# Reading a minibinder interface, one variant at a time

The target is a SpoVT-AbrB domain-containing protein from Bacillota, possibly just one domain of it.

Target sequence: MKFNKQINNGTLLIPGGAFKISGFEGGEKVEIHTLDSAVVVLKKQMTTMELIQAMDALHRLATELTVHLARVCGTCDDCEDGCPFDDLEDGMLELPDYLREEAGIPAGAKLCVYVDDEEKTVTIAEAGYDHDLRDVPPYLLEMLGEAGICLGELEEQLMVGNLIYGERTACNGQEEHGDE

The site includes two helical stretches of the target, H59 to R71 and E142 to A147, and the loops that follow them. A 63-residue minibinder faces it with its second and third helices.

Starting binder: DEGLFFSDEELKAMSLDQLLYYIQLGILIVRTLKENGASKSKVKRYRKRVFIIRKAYLKKEDQ

Computed backbone of the complex, before any changes:
């Protein structure tokens, strides 16, 4: 069951019906877990079965989120026998800190490489993007690949940084973190 | 060849809960195939099936 609500003055009112549907009792104490891009409300005390039910429900929700990547990421039809991104660690680019400082590249900024084999030069520069596959936990990359996501297309979507969840409902909300 | 190779009509008849179940099962099957050293083409074939089931989920959700 999904409810559409808006945060007002840093506060969100959750309907009592949502708690009843999820099996909370009146006066029950809760824990609020602050995650990246999510806030989760759990029962403060759970039996073993209740804990298993919560784990299962959260896993199903996470799977639903991965489905939405199919809107922007296809499968690798052009890859013969495997994903070229299976060994991301082998191609990591590093630049000594003193060279970063001399070039004026911020610490932690992504780097990109341009190769000119005619001039026999390699140019290292600050990348024009904030995120790539290196920022995704390896276990999640593996699971996304198992779900049939082309990791190359995923990296393109990470680099672009477009909204892909709720896109149709937010067509007028071009503000940075607008929600309808 | 088993457990994920539904026709378009079969996928269209499934509920969102059924589609989600098969997506989760498909991910596990692909992982198991990889761990057991199945051929890359077999793994790719199953990955593509999971993608097709994910697309069917989106179509049903968007109705």
């Amino acid at each position: 069951m999904k409810f559409n609500k808006q945060i007002n003055n840093g506060t969100l009112l959750i309907p009592g019906g949502a708690f009843k549907i999820s099996g909370f009792e009146g006066g029950e104490k809760v824990e609020i877990h602050t995650l990246d891009s999510a806030v989760v409300v759990l029962k403060k005390q759970m039996t073993t079965m209740e804990l298993i039910q919560a784990m299962d429900a959260l896993h199903r929700l996470a799977t639903e989120l991965t489905v939405h990547l199919a809107r922007v990421c296809g499968t690798c039809d052009d890859c013969e026998d495997g994903c070229p991104f299976d060994d991301l660690e082998d191609g990591m680019l590093e630049l000594p800190d003193y060279l970063r400082e001399e070039a004026g590249i911020p610490a932690g900024a992504k780097l990109c490489v341009y190769v000119d084999d005619e001039e026999k030069t390699v140019t290292i520069a600050e990348a024009g993007y904030d995120h790539d596959l290196r920022d995704v936990p390896p276990y999640l990359l593996e699971m996304l690949g198992e779900a049939g996501i082309c990791l190359g297309e995923l990296e393109e979507q990470l680099m672009v940084g477009n909204l892909i969840y709720g896109e149709r409902t937010a067509c007028n909300g071009q503000e940075e973190h607008g929600d309808e | 060849d088993e457990g994920l190779f539904f026709s378009d009509e079969e996928l269209k008849a499934m509920s969102l809960d059924q589609l989600l179940y098969y997506i989760q099962l498909g991910i596990l099957i692909v992982r198991t195939l990889k761990e057991n050293g199945a051929s890359k083409s077999k793994v790719k074939r199953y990955r593509k099936r999971v993608f097709i089931i994910r697309k069917a989920y989106l179509k049903k959700e968007d109705q």

All structures and binding effects here are computed rather than measured, and may be mistaken. Every substitution is in the binder, and each variant is compared with the parent sequence, meaning the best design so far.

## 1. I27V

Binder I27, in helix 2, rests against target M143, E146 and A147. What would you expect from I27V?

Expect weaker binding. The variant cannot be placed reliably on the target, perhaps because valine is too short to fill this patch.

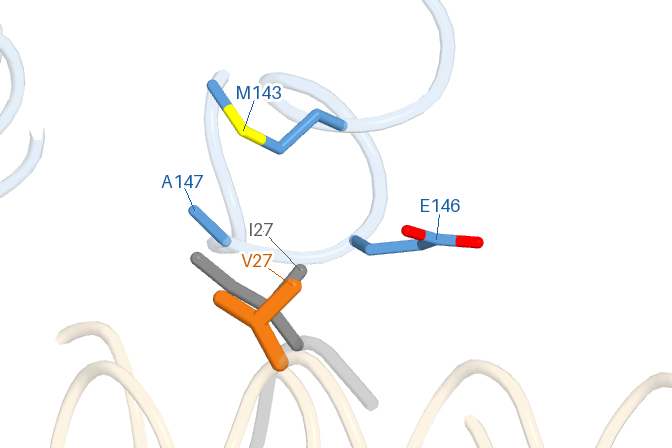
I27V beside target M143, E146 and A147, with the old side chain gray, the new one orange and target residues blue. In every panel, a dashed line is a polar contact in that particular model; some don't hold up in repeat predictions, and the text doesn't count them.

## 2. F51I

Binder F51, in helix 3, lies against target A70, G74 and T75. Is binding diminished in the F51I variant?

No, it is predicted to be enhanced, and F51I is carried forward. I51 touches target T75 and G148, and binder R47 also reaches G148. Isoleucine may settle more easily against these loops.

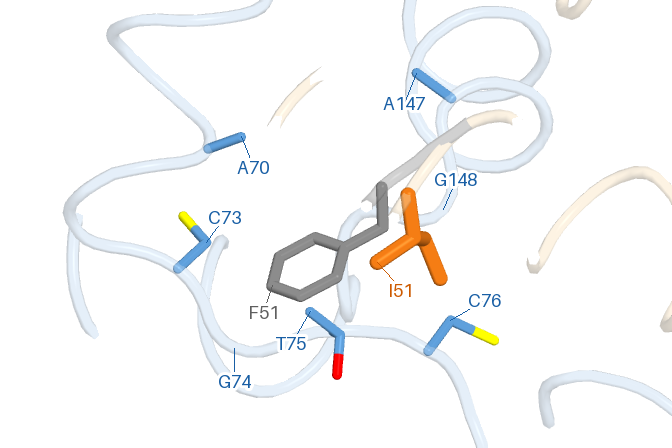
F51I beside target A70, G74, T75 and G148.

## 3. R31L

Binder R31, in helix 2, lies along target E146 and forms a salt bridge with it. Assume R31L is introduced. Is binding predicted to drop?

Yes, it is predicted to drop sharply, with no dependable bound arrangement. Leucine cannot pair with a carboxylate, so the lost bridge is a likely cause.

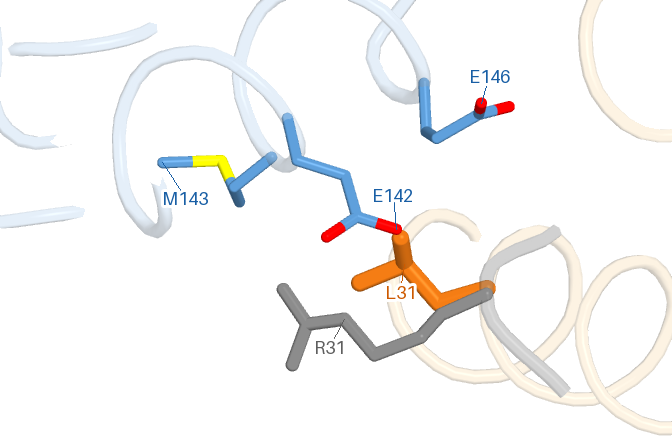
R31L beside target E142, M143 and E146.

## 4. V30I

Binder V30, in helix 2, also touches target E146. Does V30I reduce affinity?

Yes, computed affinity decreases. I30 still meets target E146, and binder R47 gains a hydrogen bond to the backbone of target G145. These contacts do not explain the loss, though space may be tight.

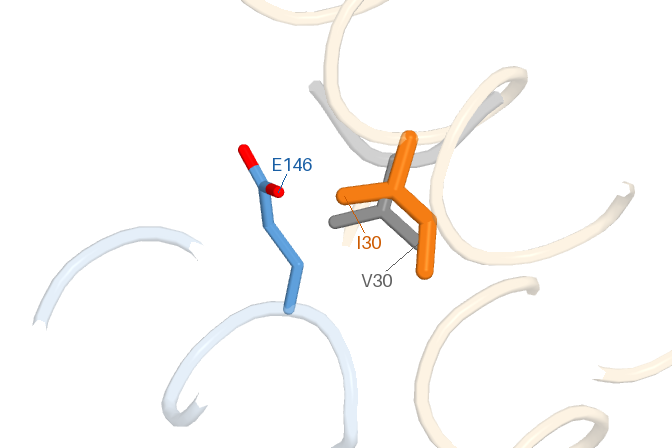
V30I beside target E146.

## 5. K34E

Binder K34, in helix 2, forms a salt bridge with target E146. Is the K34E variant expected to keep, gain or lose binding?

It is expected to lose some. E34 puts a negative charge near target E146, and the repulsion probably outweighs a hydrogen bond gained between binder R47 and the target's G145 backbone.

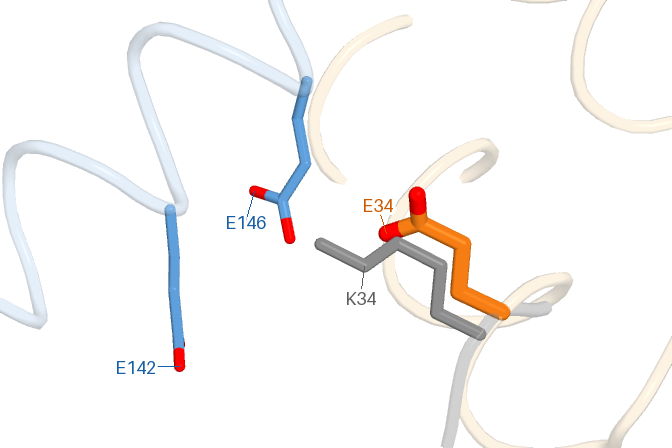
K34E beside target E142 and E146.

## 6. E61D

Binder E61, in helix 3, forms salt bridges with target K2 and R71, hydrogen-bonds to H68 and sits near the like-charged E64. How would E61D change engagement?

It weakens the modelled engagement. D61 keeps the bond to target H68 and stays near E64, but both bridges disappear. Aspartate, one carbon shorter, apparently lacks the reach.

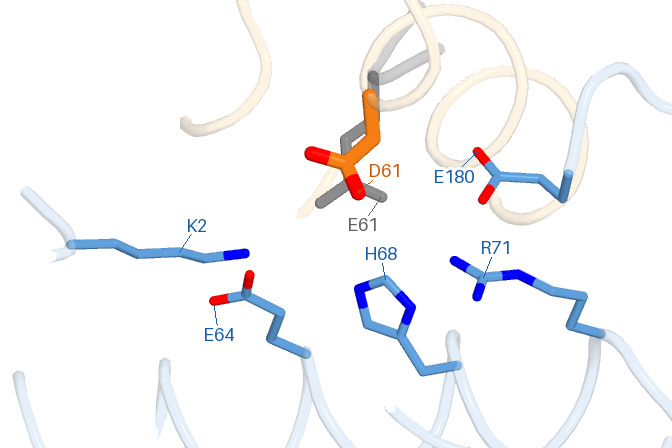
E61D beside target K2, E64, H68 and R71.

## 7. L20V

Binder L20, in helix 2, sits against target R60, T63 and E64. What would you expect from L20V?

Expect roughly unchanged binding. V20 touches the same residues while nearby polar contacts shift, suggesting that a smaller hydrophobic group suffices. The parent sequence keeps L20.

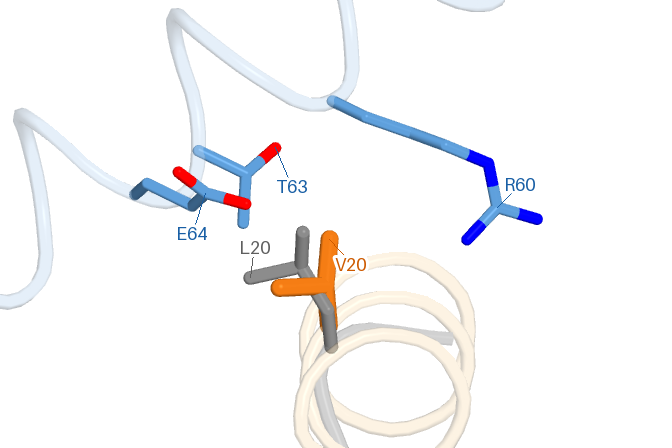
L20V beside target R60, T63 and E64.

## 8. V30R

Binder V30 offers target E146 a small nonpolar surface. Is binding diminished in the V30R variant?

Yes, predicted binding is greatly diminished, and no trustworthy complex emerges. Arginine could in principle pair with glutamate, but together with V30I this suggests little room for anything larger than valine.

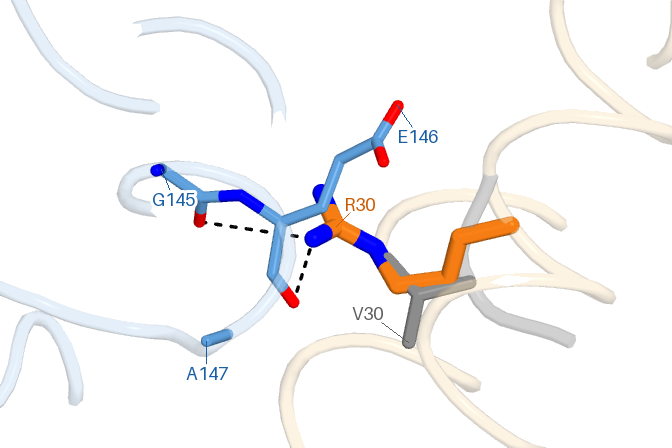
V30R beside target G145, E146 and A147.

## 9. R54Y

Binder R54, in helix 3, touches target V67 and A70 and hydrogen-bonds to the backbone of A147 and G148. With R54Y, is binding predicted to drop?

Yes, it is predicted to drop. Y54 retains the contacts with target V67 and A70 but loses both backbone bonds. The ring may take up space without supplying the bonds that offset arginine's bulk.

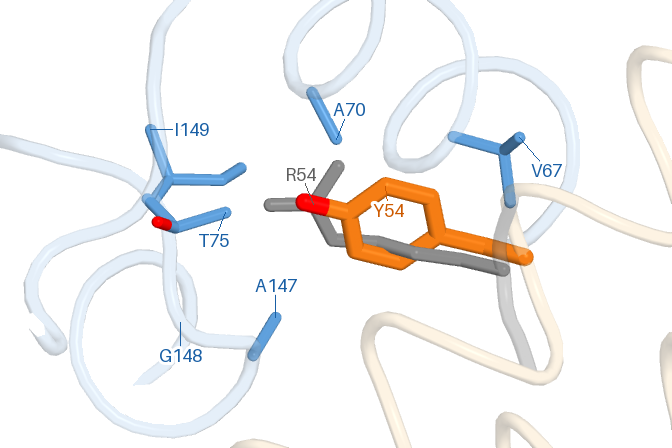
R54Y beside target V67, A70, A147 and G148.

## 10. V50K

Binder V50, in helix 3, rests on target A147. Does V50K reduce affinity?

Yes, computed affinity falls steeply, and the binder's placement becomes uncertain. Burying a long, charged side chain against alanine is probably costly.

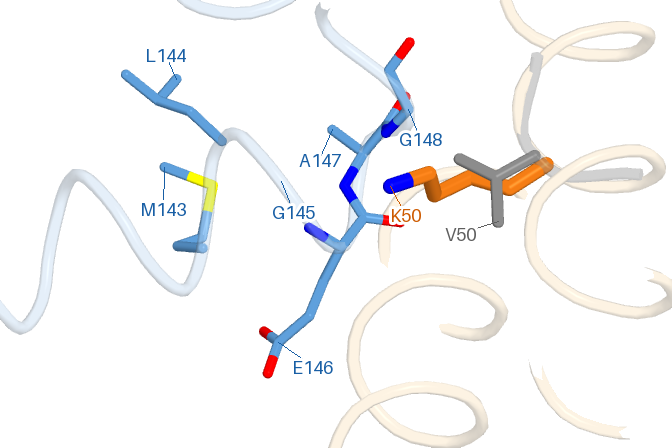
V50K laid onto the earlier design's pose, beside target M143 through G148.

## 11. L20E and R54I

Binder L20 touches target R60, T63 and E64, while binder R54 meets target V67, A70 and the backbone of A147 and G148. Should L20E with R54I keep, gain or lose binding?

The prediction is a loss. E20 forms a salt bridge with target R60 and still touches T63, but leaves E64. I54 touches target V67 and A147 without the backbone bonds. Either substitution could be responsible.

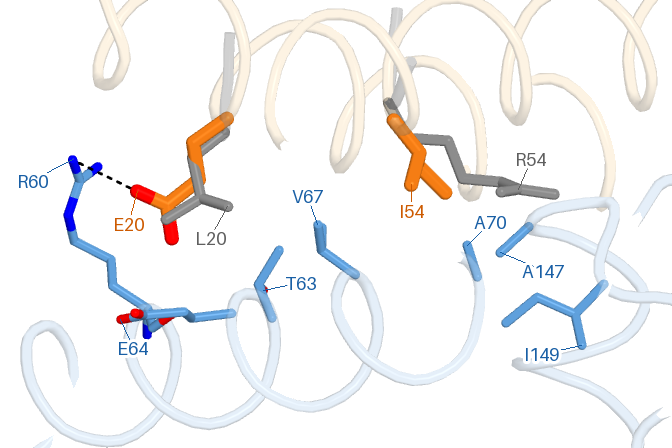
L20E and R54I beside target R60, T63, E64, V67 and A147.

## 12. I51E

Binder I51 lies against target T75 and G148. How would I51E change engagement?

It severely weakens predicted engagement, leaving no reliable docking arrangement. Glutamate would probably have to shed water against these uncharged residues without a positive partner in return.

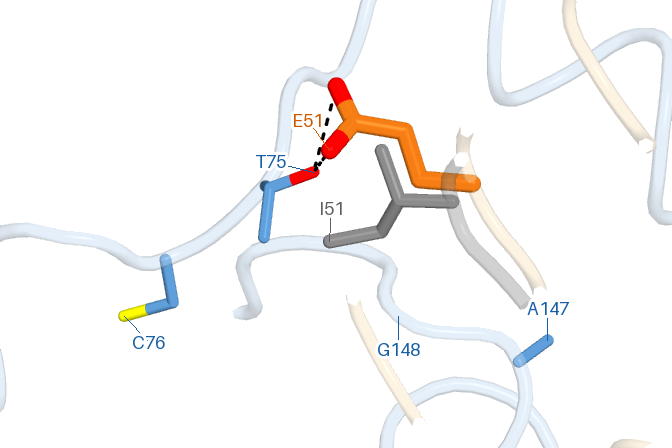
I51E beside target T75, C76, A147 and G148.

## 13. L20M and I51F

Binder L20 meets target R60, T63 and E64, and binder I51 meets target T75 and G148. What would you expect from L20M with I51F?

Expect much weaker binding, with no well-defined complex. Restoring phenylalanine undoes an earlier gain. The starting binder docks with F51, however, so methionine probably adds a cost of its own.

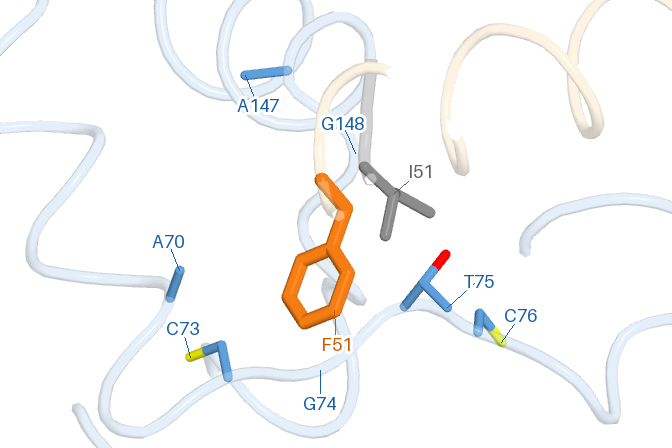
I51F beside target A70, G74, T75 and G148.

## 14. K34R

Binder K34 pairs with target E146. Is binding diminished in the K34R variant?

No, it is predicted to be about the same. R34 preserves the salt bridge, although binder L20 loses touch with target R60. Either positive side chain seems to serve, and the parent sequence keeps K34.

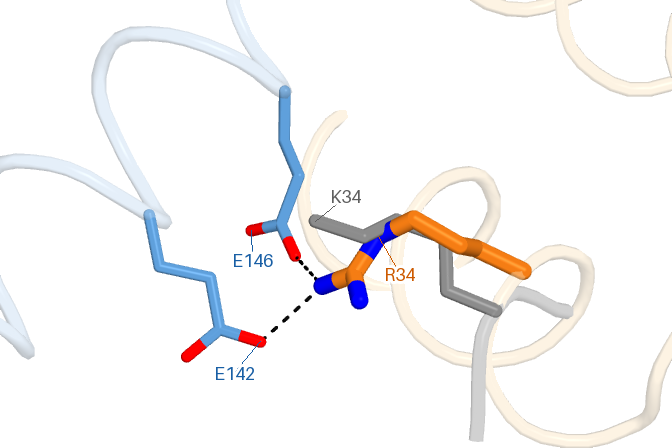
K34R beside target E142 and E146.

## 15. R54S

Binder R54 spans from target V67 and A70 to the backbone of A147 and G148. Assume R54S is introduced. Is binding predicted to drop?

No, it is predicted to rise, and R54S joins F51I in the parent sequence. S54 touches only target V67, but binder R47 gains hydrogen bonds to the target backbone at G145 and I149, and binder I51 reaches target I149. Unlike tyrosine, serine may make room for its neighbors to fit more closely.

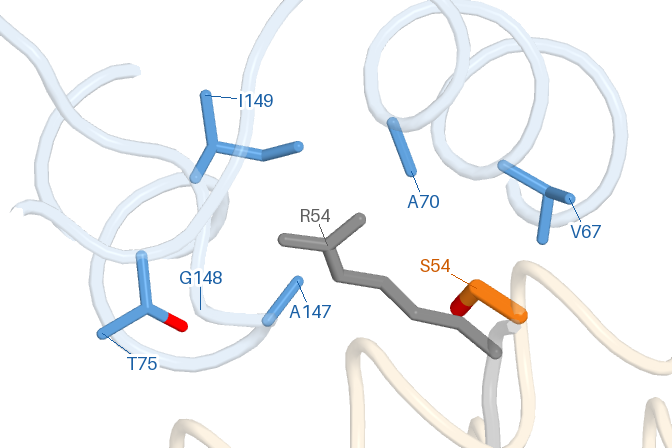
R54S beside target V67, A70, A147, G148 and I149.

## 16. I27P

Binder I27 covers target M143, E146 and A147. Does I27P reduce affinity?

Yes, modelled affinity decreases. P27 keeps target E146 and A147 but loses M143, while binder K48 picks up target T75. Like valine, proline may be too short, and it can also strain a helix.

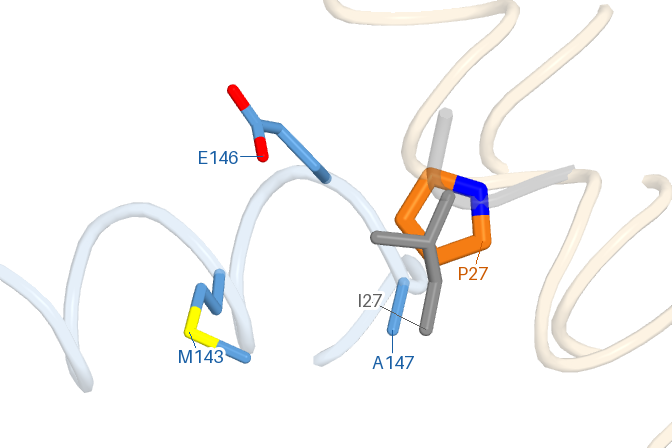
I27P beside target M143, E146 and A147.

## 17. K59R

Binder K59, in helix 3, has no lasting contact with the target. Is K59R expected to keep, gain or lose binding?

It is expected to keep it. R59 finds no consistent partner either, which probably explains why the swap matters little. The parent sequence retains K59.

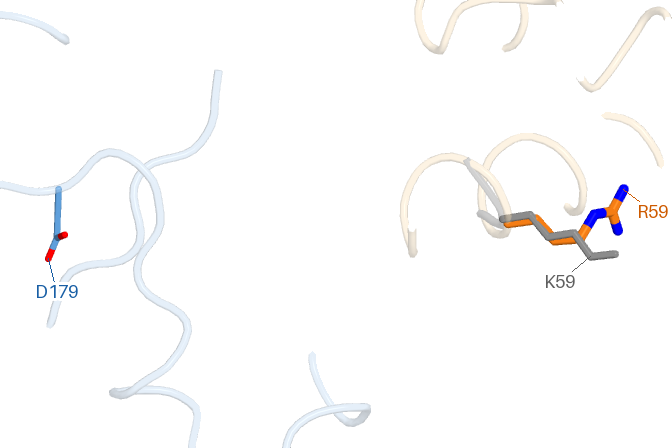
K59R with target D179.

## 18. I23V and I51Y

Binder I23, in helix 2, touches target T63 and V67, while binder I51 now touches target G148 and I149. How would I23V with I51Y change engagement?

The pair strengthens predicted engagement, and both substitutions are kept. V23 holds the same partners. Y51 spreads across target A70, G74, T75, G148 and I149 and hydrogen-bonds to the C73 backbone. Binder K44 gains contact with target D77, while binder R47 gains target E146 and loses its bond to I149.

Tyrosine's hydroxyl offers a bond that phenylalanine cannot, which could explain why this ring suits the site. Neither substitution is tested alone, so the credit cannot be assigned.

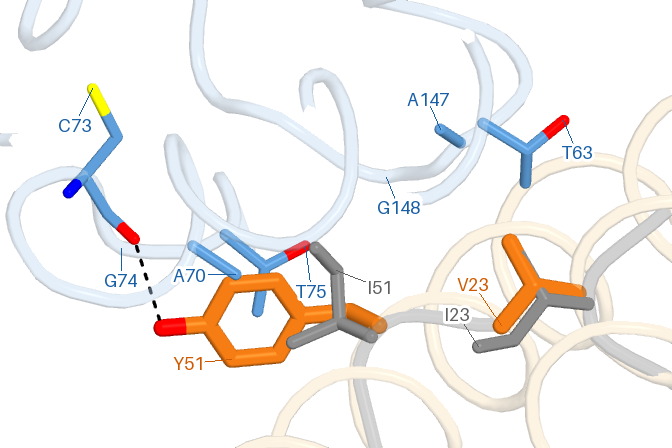
I23V and I51Y beside target T63, A70, C73, G74, T75 and G148.

## What this target wants

The best design carries I23V, F51Y and R54S relative to the start. It is predicted to bind far better, with a confidently modelled interface.

Final binder: DEGLFFSDEELKAMSLDQLLYYVQLGILIVRTLKENGASKSKVKRYRKRVYIISKAYLKKEDQ

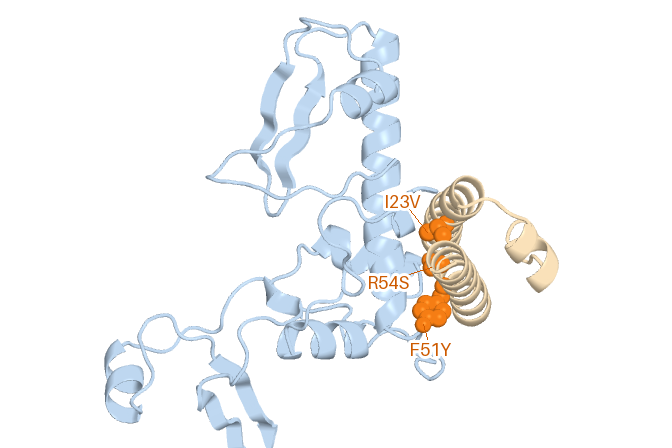
The final complex, with the target pale blue, the binder pale orange and side chains that differ from the start as orange spheres.

On binder helix 2, the predictions favor compact hydrophobic residues at 20 and 23 around target T63, and isoleucine at 27 against target M143, E146 and A147. Target E146 appears best served by valine at binder position 30, arginine at 31, and lysine or arginine at 34.

On binder helix 3, they favor valine at 50, a small serine at 54, and a glutamate at 61 long enough to reach target K2 and R71. Binder position 51 does best with an uncharged side chain that fits the target's loops, with tyrosine favored in the company of V23 and S54.

The predictions argue against shortening binder residues 27 or 61, enlarging 30, placing tyrosine at 54, removing the positive charge at 31 or reversing it at 34, and introducing lysine at 50 or glutamate at 51.